# Designing a minibinder against ribosomal protein L29

The target is the bacterial 50S ribosomal protein L29.

Target sequence: MSRFIGGSAGAMAREIAEGFIIVTQNTLRRFTPEELRQLQFEIDKLLTALRAEQSPTDDPLTVQKRNRKISRLTQVTQIVQTLLQQRRG

Starting binder sequence: SAERLRAAMAEARRRVRGYREQLEYLAEGAGSDGQRRVYRAVSRELKKLARQVDALERVLPGATPEQQELLLAGLRFIEAKIEKLLEILASQ

Structure prediction before any mutation:
Amino acid sequence: MSRFIGGSAGAMAREIAEGFIIVTQNTLRRFTPEELRQLQFEIDKLLTALRAEQSPTDDPLTVQKRNRKISRLTQVTQIVQTLLQQRRG
Amino acid sequence: SAERLRAAMAEARRRVRGYREQLEYLAEGAGSDGQRRVYRAVSRELKKLARQVDALERVLPGATPEQQELLLAGLRFIEAKIEKLLEILASQ
């Protein structure tokens, strides 16, 4: 089974954005640097897409949902970068 | 609209339920008593937040547009607390 929750880095990034999974440093501890970079790449793709979806006519619920997705993806970015720094060693 | 607000509340409750199940799993595999205590404490706080969502949902039927704005603000506040708890977990 793939180390990525959901079967791929892209699927895992989508699970993070939707708020279905908790990600801690322990969740990613056994990921290789390559797997961490793959996850970060997919997270960055989603962040770009979410920001491009912005519209002045978005209702408050749509804005709140998008902002939560961005927050969750950014939070995991911080974990990924911390782990990659620890491994540069 | 009220229908979309109700769906957002249901989504928040589903997320909390899923998070609490994940936290039980994490607590079983925790590497220290301190880490286990954090997972269980966050689970308890999430339970309290789910009850607050339930309270909002109980008053949504028949809510005026003005009341719906207040309920939306309440849901936003609860969701911000949920995200703060996830930040605490991320620092573990």

All structures and changes in binding described here are computed predictions, not measurements.

## Trial 1

Taken as a pair, p.Leu26Phe/p.Glu87Asp is predicted to favor binding. In binder helix 1, Leu26 only grazes the target's loop residue Ile22, whereas the larger Phe26 rests against it. In helix 3, Glu87 hardly reaches target Gln75, but Asp87 hydrogen-bonds to it. Binder Leu86 also settles against Ile22. Better burial of that hydrophobic side chain and the new polar contact could each help, though neither mutation is tested alone. Both enter the working design.

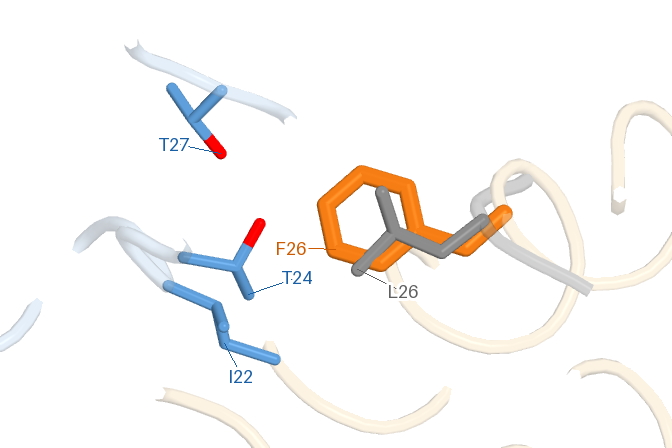
The p.Leu26Phe site with target Ile22, Thr24 and Thr27, showing the old side chain in gray, the new one in orange and target residues in blue. These views use one predicted model apiece and draw its polar contacts as dashes; the discussion ignores those that don't recur across predictions.

## Trial 2

Status of p.Leu86Ser: predicted affinity is greatly diminished versus the working design. Leu86, in helix 3, lies against target Ile22, while the small, polar serine keeps no stable contact. Elsewhere, binder Arg4 and Arg76 lose their packing with target Leu61 and Gln64, and new contacts to target Gly19 and Phe20 do not compensate. Ile22 probably needs the nonpolar cover that leucine supplies. Leu86 stays.

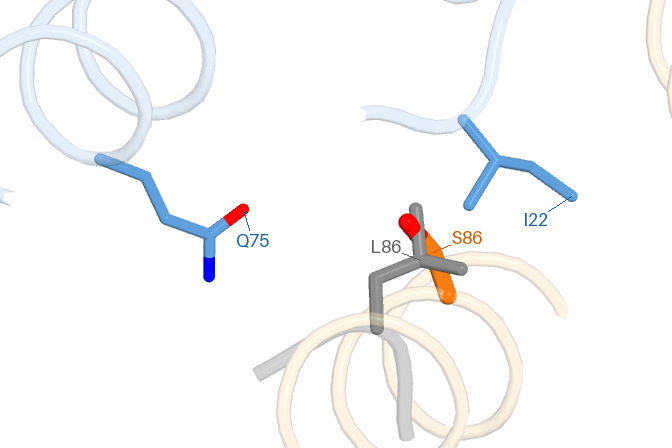
The p.Leu86Ser site with target Ile22 and Gln75.

## Trial 3

Expected effect on affinity, p.Ser91Pro: beneficial. Position 91 lies in the loop at the binder's C-terminus, and both serine and proline merely brush target Gln25. Farther away, binder Arg15 now leans on target Arg72 and is no longer near the like charge of Arg68. The local contacts do not explain the gain, although proline may help by restricting the backbone at the end of helix 3. Pro91 is carried forward.

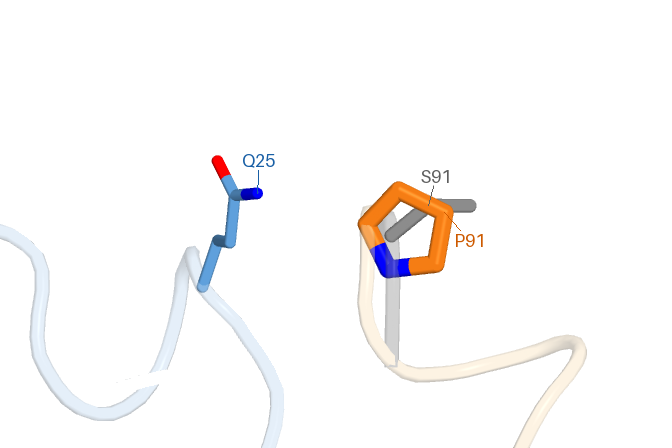
The p.Ser91Pro site with target Gln25.

## Trial 4

In simulations of the complex, the p.Gln22Phe variant is predicted to bind far less favorably than the working design. The binder's Gln22, in helix 1, hydrogen-bonds to the backbone of target Phe20 and Ile22 and nestles against Ile21 and Ile22. Phenylalanine cannot make those bonds, and the binder adopts a different pose, with the ring against target Phe41, Asp44 and Lys45. The glutamine amide probably holds the binder in register by satisfying the loop's exposed backbone. Gln22 is kept.

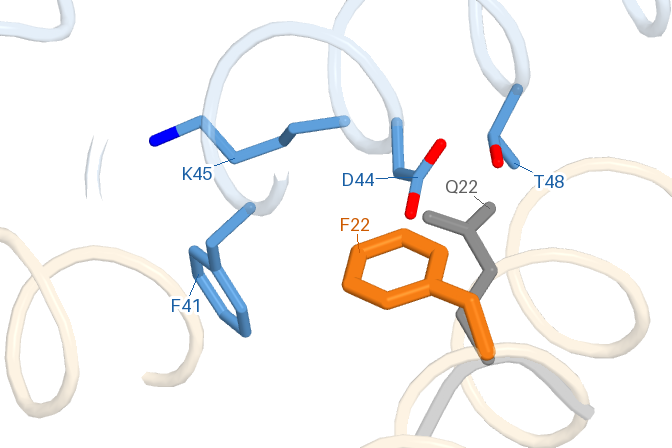
The p.Gln22Phe site with target Phe41, Asp44, Lys45 and Thr48, with the earlier binder superposed on the variant's pose.

## Trial 5

When introduced into this binder, p.Tyr19Leu is predicted to impair binding severely. Tyr19, in helix 1, covers target Gly19 and Ile22 and hydrogen-bonds to the Gly19 backbone. Leucine retains only the Ile22 contact. Binder Arg15 picks up a bond to the Gly19 backbone but leaves target Arg72, and binder Asp87 regains a bond to target Gln75 that had lapsed. These are evidently poor substitutes for tyrosine's combination of a broad ring and a hydroxyl. Tyr19 remains.

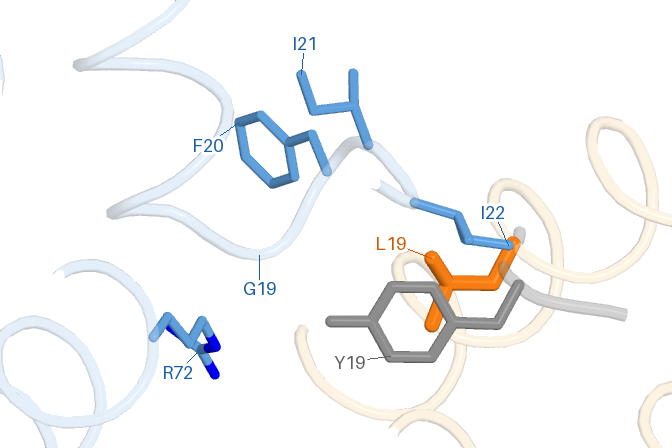
The p.Tyr19Leu site with target Gly19, Phe20, Ile21, Ile22 and Arg72.

## Trial 6

Annotation for p.Phe26Lys/p.Leu89Phe: predicted to be a much worse binder. In the working design, Phe26 in helix 1 and Leu89 in helix 3 both enclose target Ile22. The variant cannot be placed reliably on the target, so its contacts are unknown. Lysine would bring a charge into a nonpolar cluster and phenylalanine might crowd it, but either or both could be responsible. Neither is adopted.

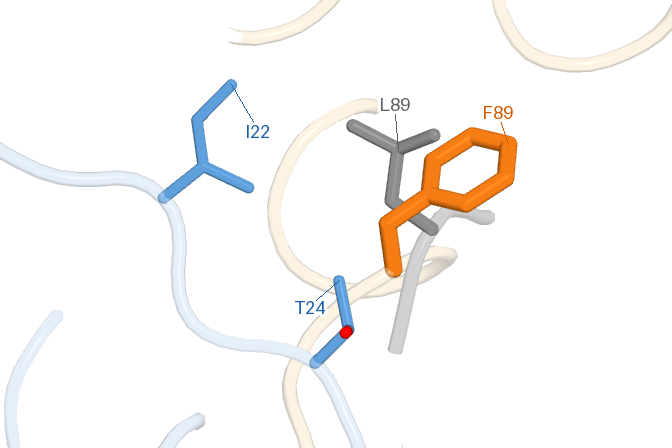
The p.Leu89Phe site with target Ile22 and Thr24, with the variant overlaid on the working design's pose.

## Trial 7

Taken on its own, p.Leu86Phe appears in the model to disfavor binding strongly. Phenylalanine preserves leucine's contact with target Ile22 and also reaches Gln75, so the contacts alone do not account for the loss. Since serine also fares badly here, the site seems to call for both nonpolar character and a particular shape, which a bulky, flat ring may not match. Leu86 is again retained.

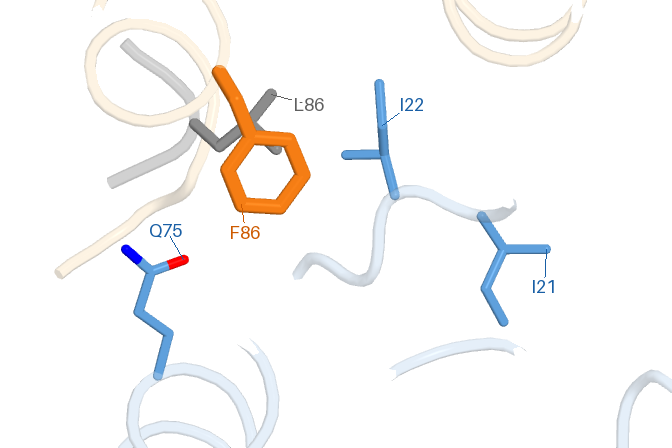
The p.Leu86Phe site with target Ile21, Ile22 and Gln75.

## Trial 8

Status of p.Ala80Ser: predicted affinity is about the same as the working design's. Ala80, in helix 3, only skims target Arg68, and serine makes no lasting contact. The position appears peripheral enough for an added hydroxyl to matter little. The working design keeps Ala80.

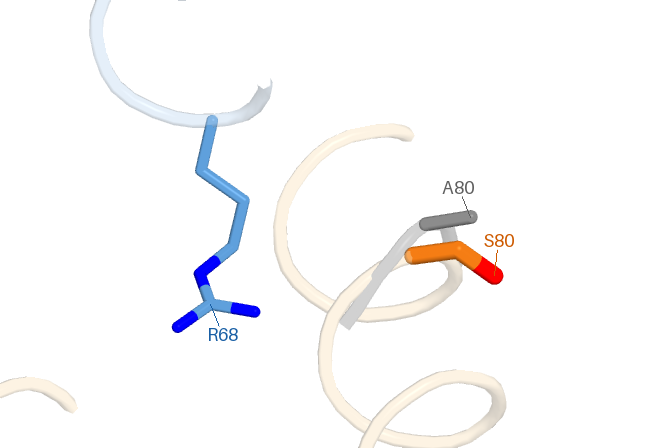
The p.Ala80Ser site with target Arg68.

## Trial 9

Expected effect on affinity, p.Ala8Ile: strongly detrimental. Both side chains contact target Leu61 from helix 1. With isoleucine, however, binder Arg4 loses its hydrogen bond to target Thr62, binder Leu72 leaves target Pro60, and binder Arg15 leaves target Arg72. The return of binder Asp87's bond to Gln75 does not offset this. The larger, branched side chain probably acts as a wedge where a methyl group lets the helices approach closely. Ala8 stays.

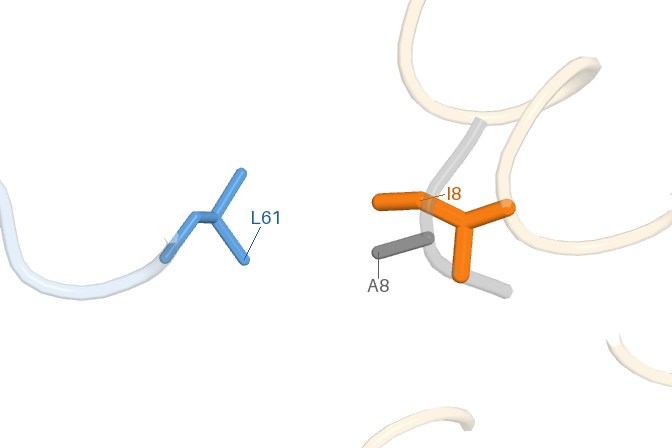
The p.Ala8Ile site with target Leu61.

## Trial 10

In simulations of the complex, the p.Glu83Ser variant is predicted to bind more favorably than the working design. Glu83, in helix 3, lies against target Arg72 and forms a salt bridge with it. Serine gives up both interactions and only lightly touches target Arg68 and Ser71. The contacts do not explain the improvement. One possibility is that fitting and desolvating the long, charged side chain costs more than the salt bridge returns. Ser83 joins the working design.

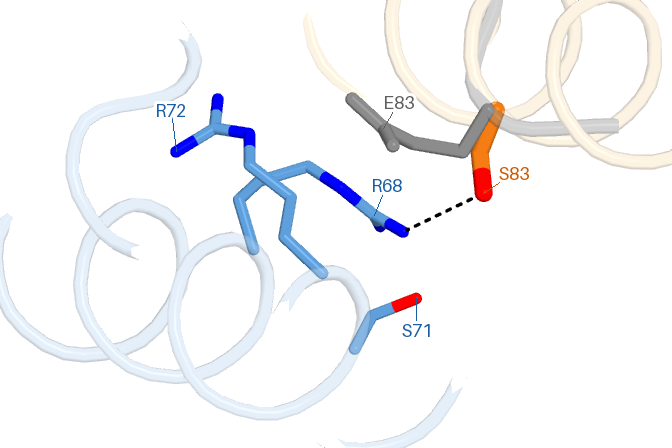
The p.Glu83Ser site with target Arg68, Ser71 and Arg72.

## Trial 11

When introduced together, p.Arg15Asp/p.Leu89Thr is predicted to impair binding severely. Arg15, in helix 1, rests on target Gly19 and Arg72 despite sharing the latter's charge, and Leu89 contacts target Ile22. No trustworthy pose emerges for the variant. Aspartate might seem a better partner for Arg72, but it lacks arginine's reach and could sit near target Glu18. Threonine would offer Ile22 less nonpolar surface. The two effects cannot be separated, and both mutations are dropped.

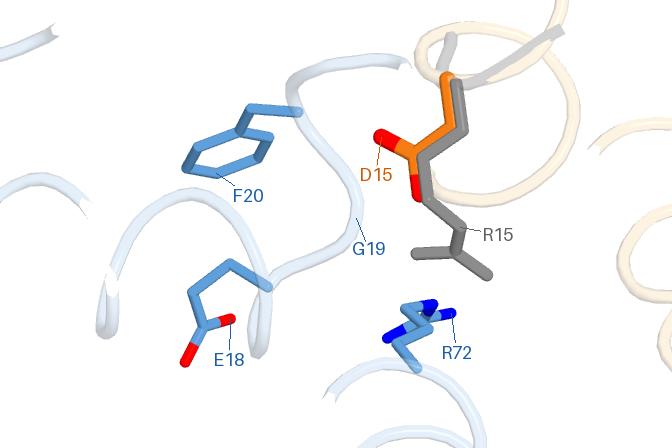
The p.Arg15Asp site with target Glu18, Gly19, Phe20 and Arg72, with the variant overlaid on the working design's pose.

## Trial 12

Annotation for p.Glu79Leu/p.Asp87Leu: a far weaker binder is expected. In helix 3, Glu79 lies along target Arg68, while Asp87 is at the fringe of target Gln75. The model finds no dependable placement for the variant. Two acidic side chains become hydrophobic opposite a polar, arginine-rich target helix, which is plausibly a poor match, though this trial cannot apportion the loss. The working design is unchanged.

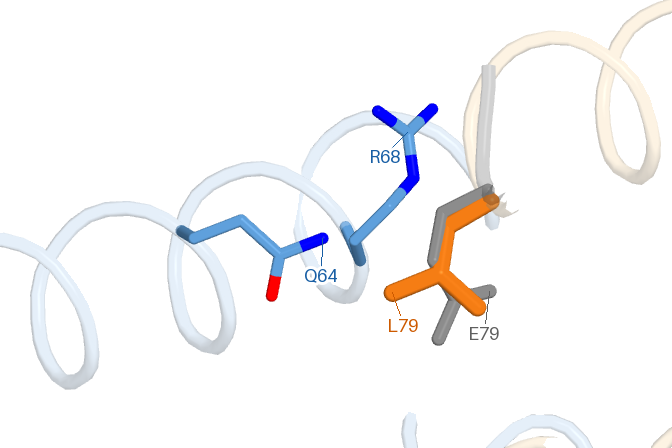
The p.Glu79Leu site with target Gln64 and Arg68, with the variant overlaid on the working design's pose.

## Trial 13

Taken on its own, p.Glu11Asn appears roughly binding-neutral in the model. Glu11, in helix 1, makes only glancing contact with target Lys65, and asparagine is just as marginal against target Phe20. Binder Arg15 shifts from target Arg72 to Phe20. Exchanging one weak contact for another seems to cost little at this stage. Glu11 is kept.

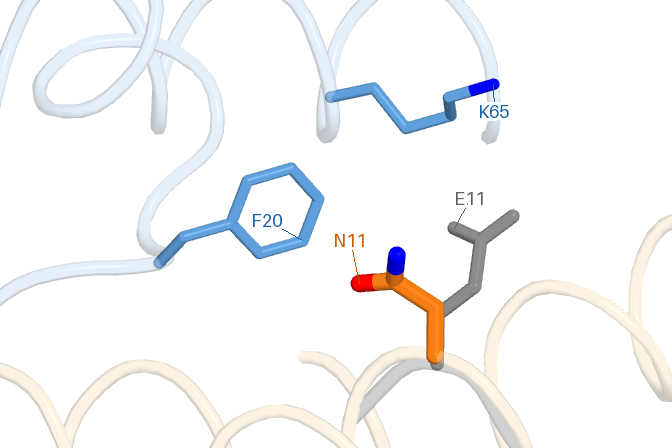
The p.Glu11Asn site with target Phe20 and Lys65.

## Trial 14

Status of p.Arg15Tyr/p.Ala90Lys: predicted affinity falls far below that of the working design. Arg15 spans target Gly19 and Arg72. Ala90, at the end of helix 3, sits against target Ile79 and shares a backbone-to-backbone hydrogen bond with Gln25. The variant's position on the target is too uncertain to interpret. A rigid ring may not follow arginine's path, and lysine may be too large and charged for the spot beside Ile79. Both trials that replace Arg15 include another mutation, so its importance remains unproven. Neither change is kept.

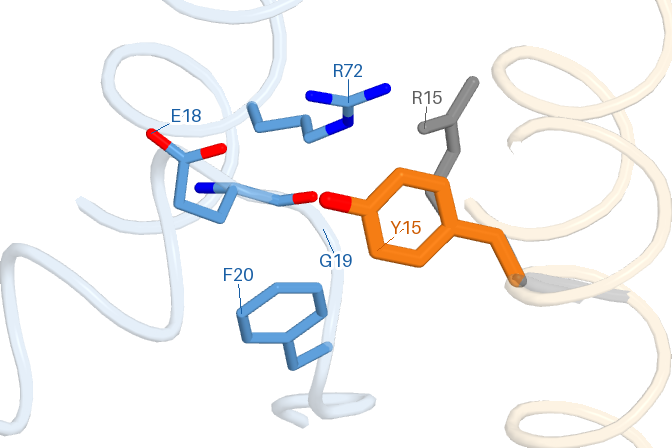
The p.Arg15Tyr site with target Glu18, Gly19, Phe20 and Arg72, with the variant overlaid on the working design's pose.

## Trial 15

Expected effect on affinity, p.Glu79Ile: strongly detrimental. Glu79 lies against target Arg68, and with isoleucine there the complex has no reliable pose. As a single mutation, this points directly to position 79. Glutamate's negative charge may complement the target's nearby arginines even without a defined salt bridge, and isoleucine's branched shape could be a further burden. Glu79 stays.

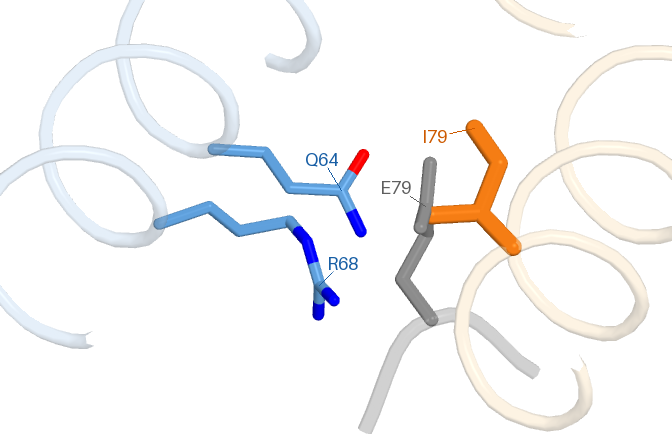
The p.Glu79Ile site with target Gln64 and Arg68.

## Trial 16

In simulations of the complex, the p.Arg76Gly/p.Asp87Gln variant is predicted to bind more favorably than the working design. Both positions are in helix 3. Glycine largely surrenders Arg76's contact with target Gln64, while the longer Gln87 lies against target Gln75, which Asp87 scarcely reaches. Elsewhere, binder Glu11 forms a salt bridge with target Lys65, the backbone of binder Leu72 hydrogen-bonds to Gln64, and binder Ser83 hydrogen-bonds to Gln75.

Removing a bulky cation may let the binder settle closer to this positively charged helix, and glutamine may fit Gln75 better. Neither mutation can be credited alone, and both are carried forward.

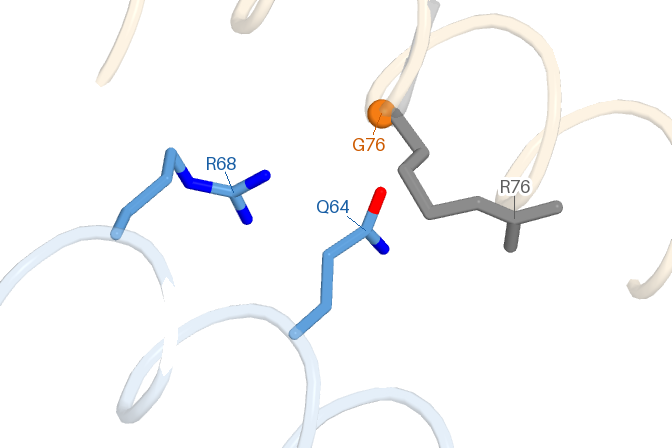
The p.Arg76Gly site with target Gln64 and Arg68.

## Trial 17

When introduced into this binder, p.Glu79Leu is predicted to impair binding severely. Glu79 now has only faint contact with target Arg68 and Arg72, yet the leucine variant cannot be docked with confidence. Direct contacts therefore do not explain the loss. Leucine suits helices well and still fares as poorly as isoleucine, which suggests that the missing charge or polarity matters more than branching near the backbone. Glu79 is retained.

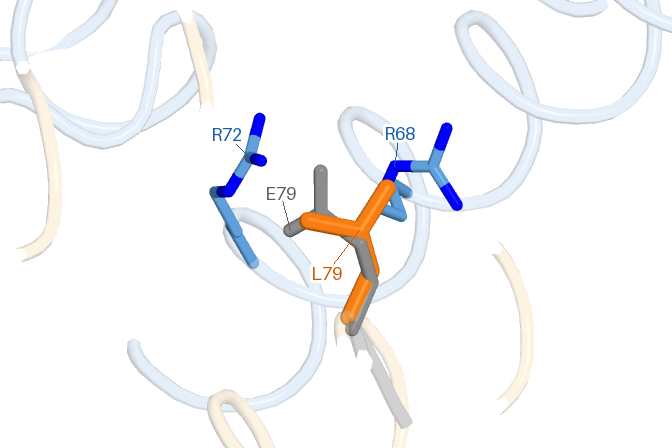
The p.Glu79Leu site with target Arg68 and Arg72, with the variant overlaid on the working design's pose.

## The resulting design

The best design is the one from trial 16, which differs from the start by p.Leu26Phe/p.Arg76Gly/p.Glu83Ser/p.Glu87Gln/p.Ser91Pro. It is predicted to bind far better than the starting binder, and its interface is modelled with confidence.

Final binder sequence: SAERLRAAMAEARRRVRGYREQLEYFAEGAGSDGQRRVYRAVSRELKKLARQVDALERVLPGATPEQQELLLAGLGFIEAKISKLLQILAPQ

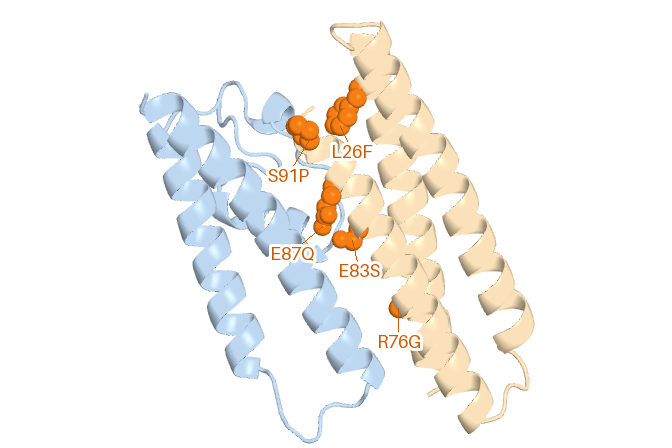
The whole final complex, with the target in pale blue, the binder in pale orange and the side chains that differ from the start as orange spheres.

## What this target wants from a binder

The predictions favor a close grip on the target loop from Gly19 to Ile22. Binder Phe26, Leu23, Leu86 and Leu89 surround Ile22 with nonpolar side chains, and at position 86 leucine is preferred over both serine and phenylalanine. Binder Tyr19 and Gln22 add hydrogen bonds to the loop's backbone, so purely hydrophobic replacements there are best avoided.

At the patch around target Leu61, the predictions favor a small residue at binder position 8. It is flanked by binder Leu72 and by Arg4, which bonds to target Asp59 and Thr62.

Along the target helix from Gln64 to Gln75, they favor small or polar partners: Ser83, and Gly76 together with Gln87. Binder Glu79 should keep its acidic side chain despite its sparse contacts, since both hydrophobic replacements are strongly disfavored. At the far end, Ala90 meets target Ile79 and proline is preferred at position 91. Binder Arg15, Leu89 and Ala90 are prudent to keep, although they are only changed in pairs, while positions 11 and 80 tolerate the mild substitutions tried.

Extra bulk and additional contacts do not reliably improve predicted binding, and even a salt bridge can be worth giving up.